User: The target is a HAD superfamily hydrolase from Actinomycetes: MADVPALVLDFGGPVLLTPFEMAVREPEGVVRDLFLEQGPLATRQRPDPLWADLQEGRLSEREYWARKAQAWHEAGGSAPDVPVMFESLYSPPGPRMIRPQARALLADALAAGRRTAILTNDMRAFHTQDWIDGTEIIHTVDVMVDGSVEGVLKPDPELYRRLAQRLGVDFADMVFVDDQPHNIVGAEALGIPSVWLDVTDPDASFDRARTLMGLDEVVRDG

The starting design is a minibinder of 63 residues: MSKKTAEDLGIYQRARDSAEAMYAGGNITEEEMEIFKKNAQRKFKDANPGLTEEERNELYRMV

Predicted starting complex, target first:
Amino acid sequence: MADVPALVLDFGGPVLLTPFEMAVREPEGVVRDLFLEQGPLATRQRPDPLWADLQEGRLSEREYWARKAQAWHEAGGSAPDVPVMFESLYSPPGPRMIRPQARALLADALAAGRRTAILTNDMRAFHTQDWIDGTEIIHTVDVMVDGSVEGVLKPDPELYRRLAQRLGVDFADMVFVDDQPHNIVGAEALGIPSVWLDVTDPDASFDRARTLMGLDEVVRDG
Amino acid sequence: MSKKTAEDLGIYQRARDSAEAMYAGGNITEEEMEIFKKNAQRKFKDANPGLTEEERNELYRMV
């Protein structure tokens, strides 16, 4: 009979706009060519077979991004290194790279007195400490669990258990948002109410999350 | 003041300044800004439970 659910967000995708979304606003050049209509936005004309392999579990997320960093370097990027490529794309830290729907839901959860967390696999693996320190939304949440620091990754049940322990909330009293299907499957197997973020329609995904959080009527019926 | 409390105060200051900058830039409403600022104070309080409300308010004024 908790007053909650608590809000739990994956970082890359749900909070940090994907490189594929960022590419839409890039001028002609290497970053746009590499990411436009790729990943979850791939089309028959611009396929991304590596993304398909990632979604089917044949390629790890780290392997996917390592190959993208290699391609970025071959096309003119400064080094074949994921943190270097992401520094190029996501600096300086600021509101332009943050998903507006996630920021709005986070504010509403905080106003309702709900616990909040980030549950990520790759924060320190993909970003420098200076960038993390400067990205204020990361520090807004009550708890951040980073699999690259823990040595255990989603969808391993142990990572979700560590999150629950640190957040002080039962699995059934969370709402978890992640753009990777296998992380959603892992969370739901533990009884964590979850929402798969469809990057092509983030409004619909975040509306579903808002409903599971019990926050729909705070804004509309006022 | 302890080194940990000084670090926590810096974290508070950055969070406060970020919320104000987001509001000034049109990215959040005034109500959302106040929610984020209140949350920054709550997190400082939770990290520094031995301080009184008066002591915390004095520190907030210093930064």

How does it sit on the target?

Model: It uses two helices and the loop between them. On the binder's first helix, R14 forms a salt bridge with target E136, and S18 rests against the same glutamate. Binder M22 and the loop residue N27 both lie against target P95.

On the second helix, I35 meets target A107 and A111, while F36 fits among target R103, L106, A107, L110 and T140. Binder N39 touches target L110 and hydrogen-bonds to the backbone of T140. Further along, binder R42 pairs with target D142, and K43 hydrogen-bonds to the target backbone at H139 and V141.

All structures and outcomes here are computed rather than measured, each effect coming from a comparison of predicted interfaces.

User: Call the best design at any step the reference. What does N27D do to the starting design?

Model: Predicted binding is greatly improved, and this variant becomes the reference. The aspartate keeps the loop against target P95, and its backbone gains a hydrogen bond to target R103. A negative charge may be welcome near that arginine, but no salt bridge appears, so charge is not established as the cause.

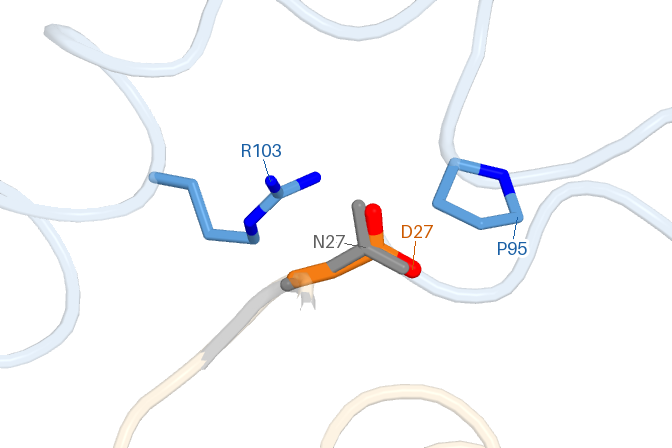
N27D beside target P95 and R103, with the old side chain in gray, the new one in orange and target residues in blue. Dashes in these pictures mark polar contacts in a single prediction; the text counts only contacts that most of the models share.

User: What about R14F on the first helix?

Model: It outperforms the reference in silico and is carried forward. In the N27D design, the arginine only grazes target E136, whereas phenylalanine lies against G134, E136 and H139. A flat ring probably covers this patch better than a flexible, charged chain does.

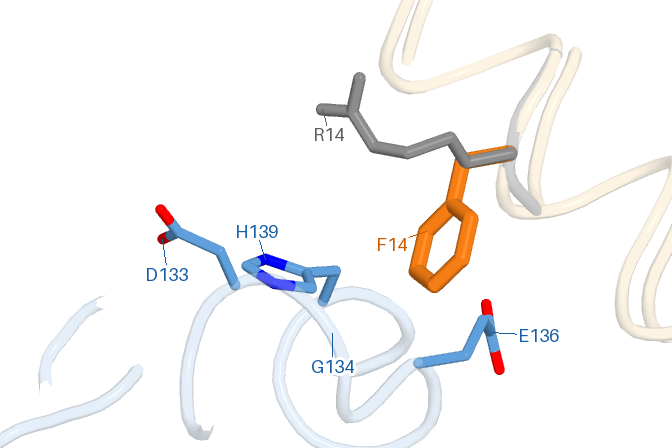
R14F with target D133, G134, E136 and H139.

User: How does D27L fare in the loop?

Model: Predicted binding is sharply reduced, so D27 stays. The aspartate rests on target P95, but leucine finds no lasting partner, and the binder shifts to a different pose. A hydrophobic side chain is evidently not enough to hold the loop beside that proline.

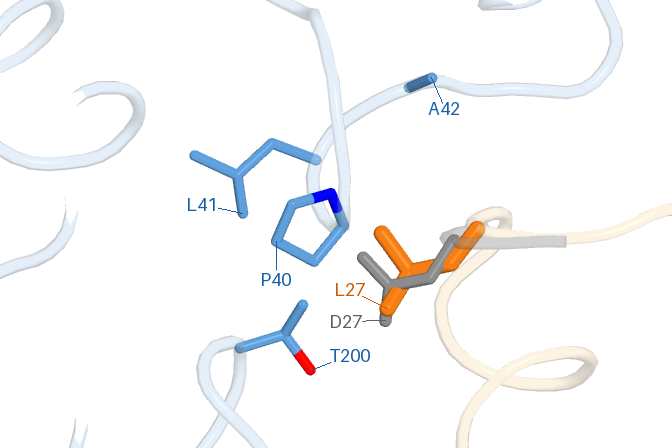
D27L with target P40, L41, A42 and T200, the old binder laid onto the new pose.

User: What happens with the charge reversal E31R?

Model: Predicted binding is essentially unchanged, and the reference keeps E31. This glutamate on the second helix sits near target D221, another negative charge, while arginine forms a salt bridge with target D108. The exchange looks favorable chemically, and the contacts do not explain why it brings no clear gain.

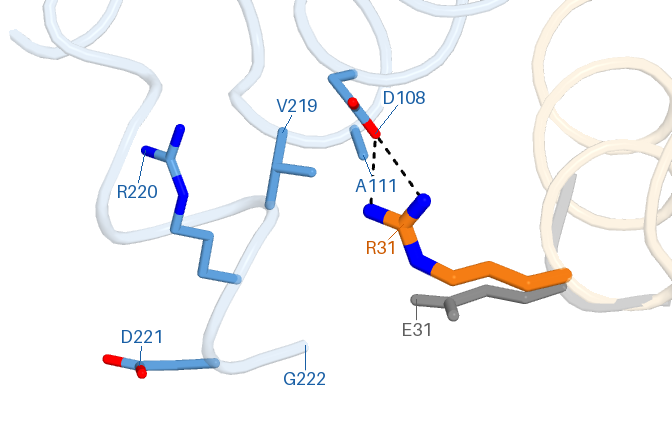
E31R among target D108, A111, V219, R220, D221 and G222.

User: And D27G?

Model: This variant underperforms by a wide margin in silico and is set aside. Glycine removes the side chain at a position that meets target P95, and the binder can no longer be placed with confidence. Extra flexibility between the helices may also contribute.

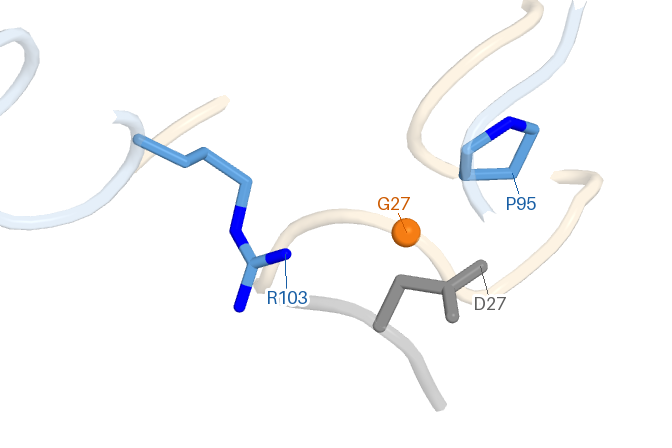
D27G near target P95 and R103.

User: What does R42E do on the second helix?

Model: It greatly reduces predicted binding, so R42 is retained. The arginine forms a salt bridge with D142 in a target loop, and with glutamate there is no reliable pose. In the old arrangement two acids would face each other, so the lost pairing is a likely cause, perhaps compounded by repulsion.

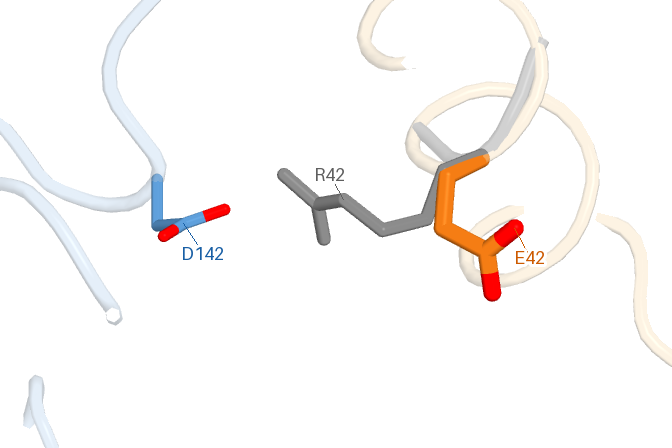
R42E opposite target D142, with the variant laid onto the earlier design's pose.

User: How does T52S compare?

Model: It comes out about level with the reference in silico and is not adopted. Neither threonine nor serine makes a consistent target contact from this binder loop. Elsewhere, binder M22 picks up a contact with target E136, without evident benefit.

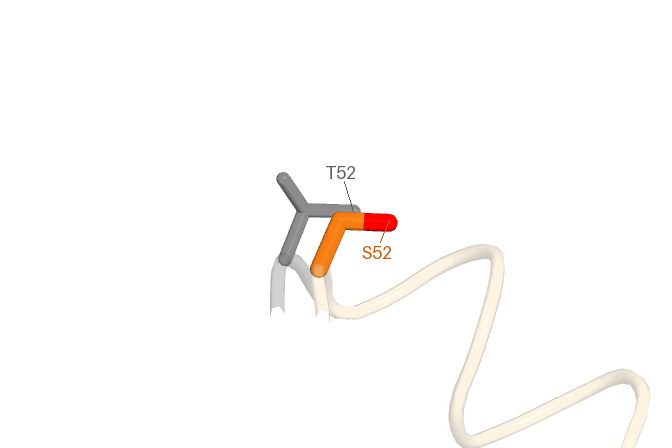
T52S, with no target residue close enough to be drawn.

User: What comes of combining D27V + N39T + K43Q?

Model: Predicted binding falls steeply, and none of these mutations is kept. In the reference, binder D27 meets target P95, N39 touches L110 and bonds to the T140 backbone, and K43 bonds to the backbone of H139 and V141. The variant has no dependable pose. The shorter threonine and glutamine might fail to reach those backbone groups, but the loss cannot be assigned to any one mutation.

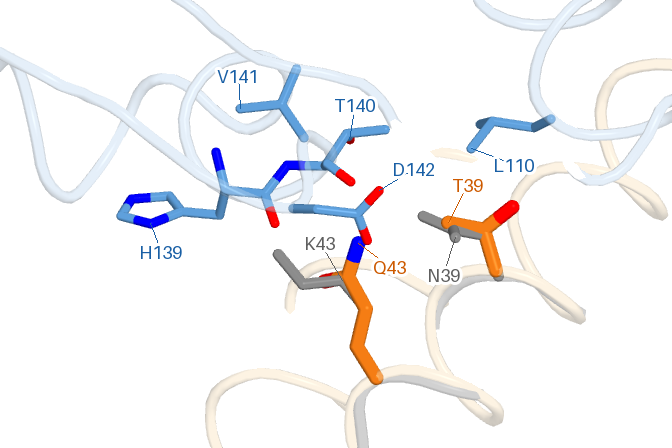
N39T + K43Q with target L110, H139, T140, V141 and D142, the variant laid onto the earlier design's pose.

User: What about an aromatic residue in the loop, D27Y?

Model: Predicted binding holds roughly steady, and D27 remains in the reference. Tyrosine preserves the contact with target P95 and adds one with R96. A negative charge is therefore not required here. Since asparagine, leucine and glycine all fare much worse, aspartate and tyrosine may suit the site in different ways, one through polar interactions and the other by laying a ring against proline and arginine.

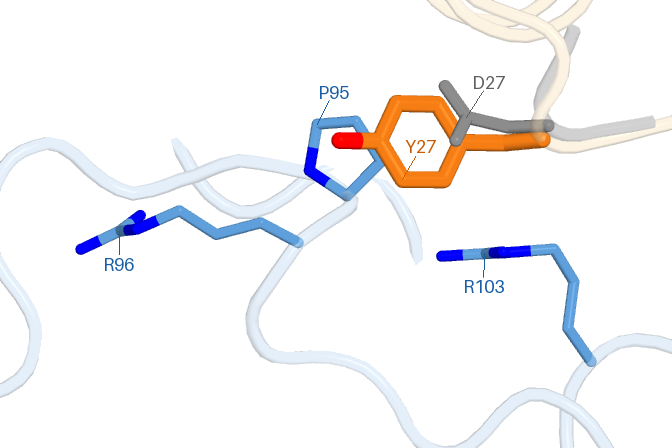
D27Y beside target P95, R96 and R103.

User: How does A15V + I35T + N39L turn out?

Model: It underperforms heavily in silico, leaving the reference as it is. Beforehand, binder A15 just brushes target E136, I35 covers A107 and A111, and N39 contacts L110 and the T140 backbone. Afterwards the binder's placement is uncertain. Threonine would bring a hydroxyl to a nonpolar patch, and leucine's side chain cannot hydrogen-bond, but this step does not separate those possibilities from an effect of the valine.

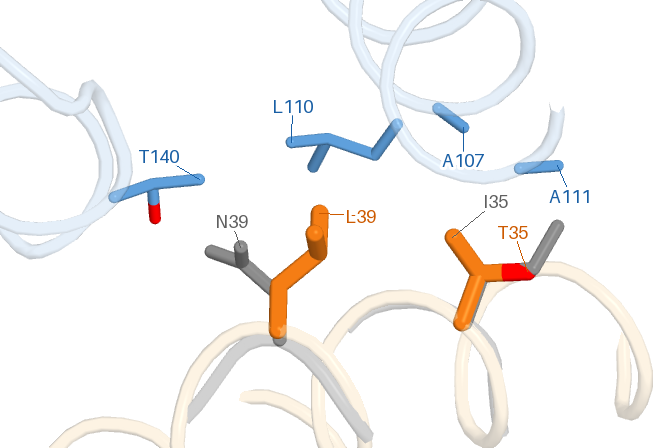
I35T + N39L with target A107, L110, A111 and T140, the variant laid onto the earlier design's pose.

User: And R42K, which keeps the positive charge?

Model: Predicted binding is much reduced, so arginine stays. The reference has its salt bridge to target D142, while the lysine variant settles into no convincing pose. Charge alone seems insufficient. Arginine reaches further, and its flat guanidinium group can engage both oxygens of a carboxylate, which may be what this site needs.

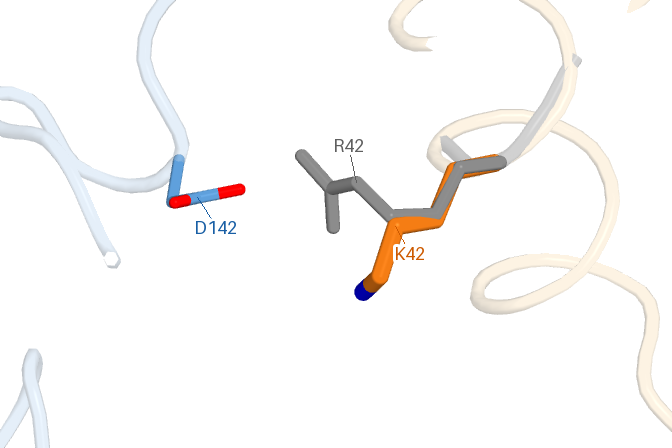
R42K facing target D142, with the variant laid onto the earlier design's pose.

User: What is the result of R42T?

Model: It too falls far below the reference in silico and is dropped. Threonine is short and neutral, so it cannot reproduce the salt bridge to target D142, and no trustworthy pose emerges. Together with the glutamate and lysine results, this suggests a preference for arginine's particular combination of reach, shape and charge.

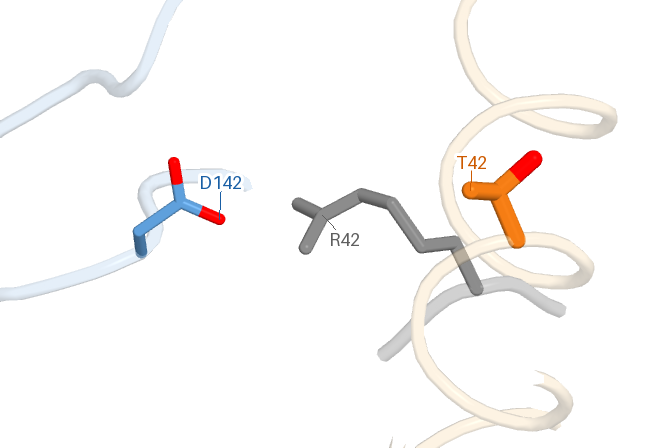
R42T with target D142.

User: How about K43E, one residue along?

Model: This mutation strongly reduces predicted binding, and K43 is kept. Lysine donates hydrogen bonds to the target backbone at H139 and V141, whereas the glutamate variant cannot be positioned reliably. A carboxylate has no hydrogen to offer backbone carbonyl oxygens, which plausibly accounts for the loss.

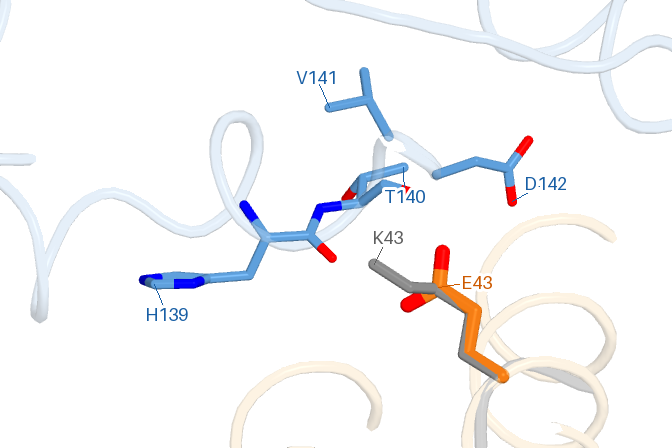
K43E with target H139, T140, V141 and D142, the variant laid onto the earlier design's pose.

User: What does A15L + M22L + E31R do?

Model: Predicted binding is improved, and all three mutations enter the reference. Where binder A15 hardly reaches target E136, leucine lies against both E136 and H139. Binder L22 keeps the methionine's contacts with target P95 and R103. Binder R31 trades the like-charge approach to target D221 for a salt bridge with D108 and a contact with G222.

New contacts also appear between binder F14 and target T135, binder E32 and target A107, and binder K43 and target T140. E31R alone makes little difference, which suggests that one or both leucines matter, possibly in concert with it, but neither is isolated.

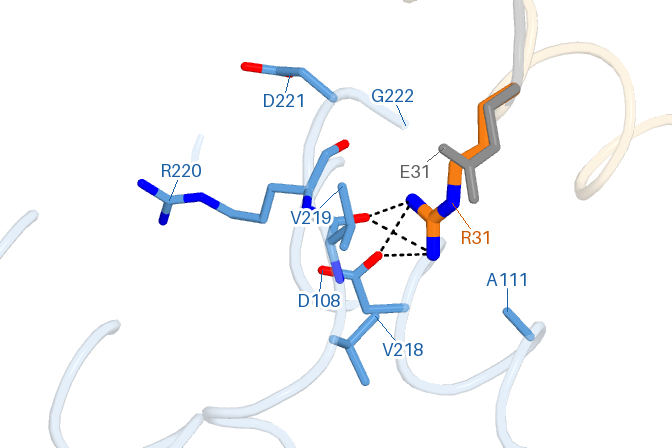
E31R among target D108, A111, V218, V219, R220, D221 and G222.

User: From that reference, how does L22K fare?

Model: There is little change in predicted binding, so L22 stays. Leucine touches target P95 and R103. Lysine keeps P95, gives up R103 and forms a salt bridge with target E136, while binder E32 loses its contact with target A107. The gains and losses may roughly cancel at a position within reach of both nonpolar and acidic partners.

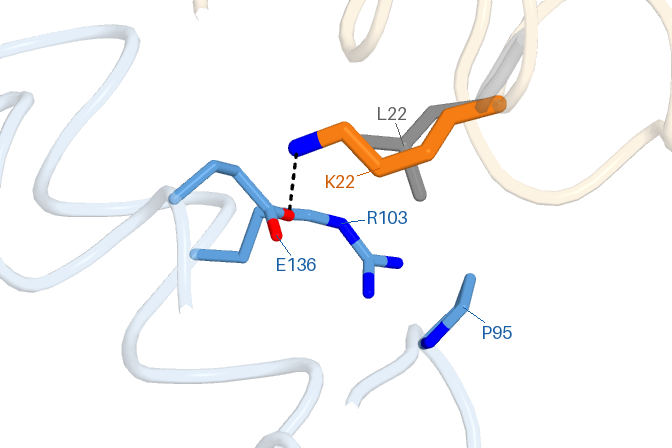
L22K with target P95, R103 and E136.

User: What about F36D on the second helix?

Model: The variant underperforms severely in silico, and F36 is retained. The ring nestles among target R103, L106, A107, L110 and T140, whereas aspartate only skims L110. Other contacts go too: binder F14 with target T135, L22 with R103, and E32 with A107. A small, charged side chain probably leaves this largely hydrophobic patch unfilled and loosens the surrounding interface.

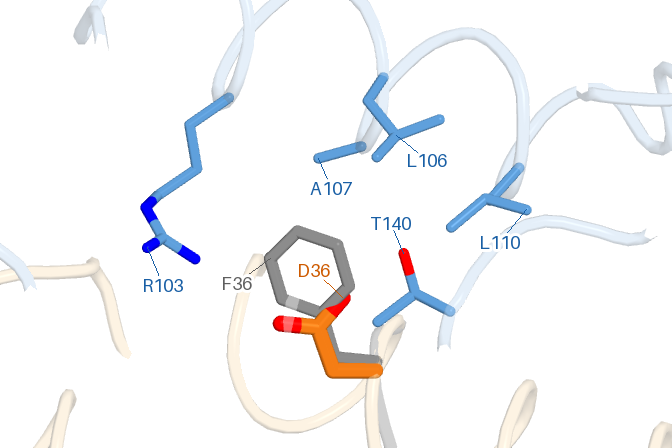
F36D among target R103, L106, A107, L110 and T140.

User: And K43W?

Model: Predicted binding is greatly reduced, and the reference stands. Lysine rests against target T140 and hydrogen-bonds to the backbone of H139 and V141, while tryptophan leaves the pose unresolved. As both an acid and a bulky ring fare poorly, the site appears to favor a slender chain with a positive, hydrogen-donating tip.

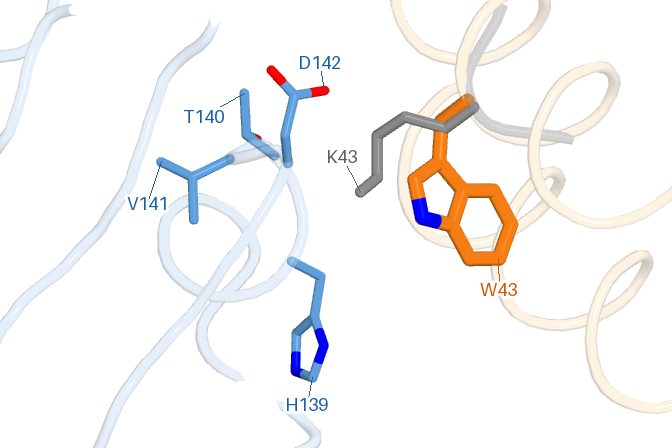
K43W with target H139, T140, V141 and D142, the variant laid onto the earlier design's pose.

User: Which design ranks highest overall?

Model: The one carrying R14F + A15L + M22L + N27D + E31R, which far outperforms the starting design in silico and has a confidently predicted interface. Its sequence is: MSKKTAEDLGIYQFLRDSAEALYAGGDITEREMEIFKKNAQRKFKDANPGLTEEERNELYRMV

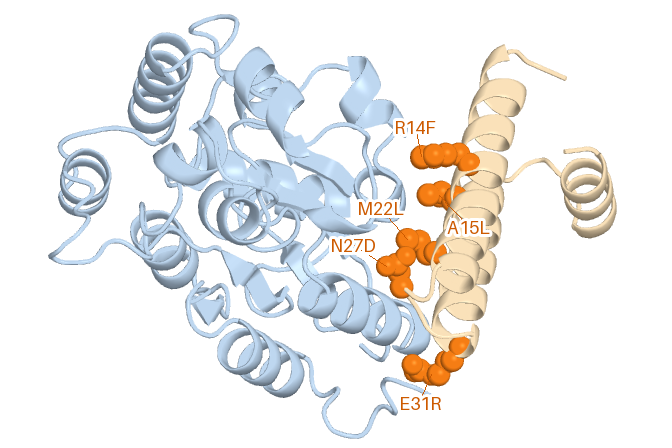
The whole final complex, with the target in pale blue, the binder in pale orange and the side chains that differ from the start as orange spheres.

User: What does this target want from a binder?

Model: On the binder's second helix, the predictions favor a large hydrophobic residue like F36 against target L106, A107 and L110, arginine at 42 for target D142, and lysine at 43 for the target backbone at H139 and V141. Nonpolar I35 and hydrogen-bonding N39 look worth keeping, though they are varied only in combinations.

On the first helix, they favor phenylalanine over arginine at 14, beside target E136 and H139. Binder L15, L22 and R31 are favored as a set, with lysine tolerated at 22. In the loop over target P95, position 27 does best with aspartate or tyrosine.

The predictions argue against asparagine, leucine or glycine at 27, aspartate at 36, glutamate or tryptophan at 43, and replacing R42, even with lysine.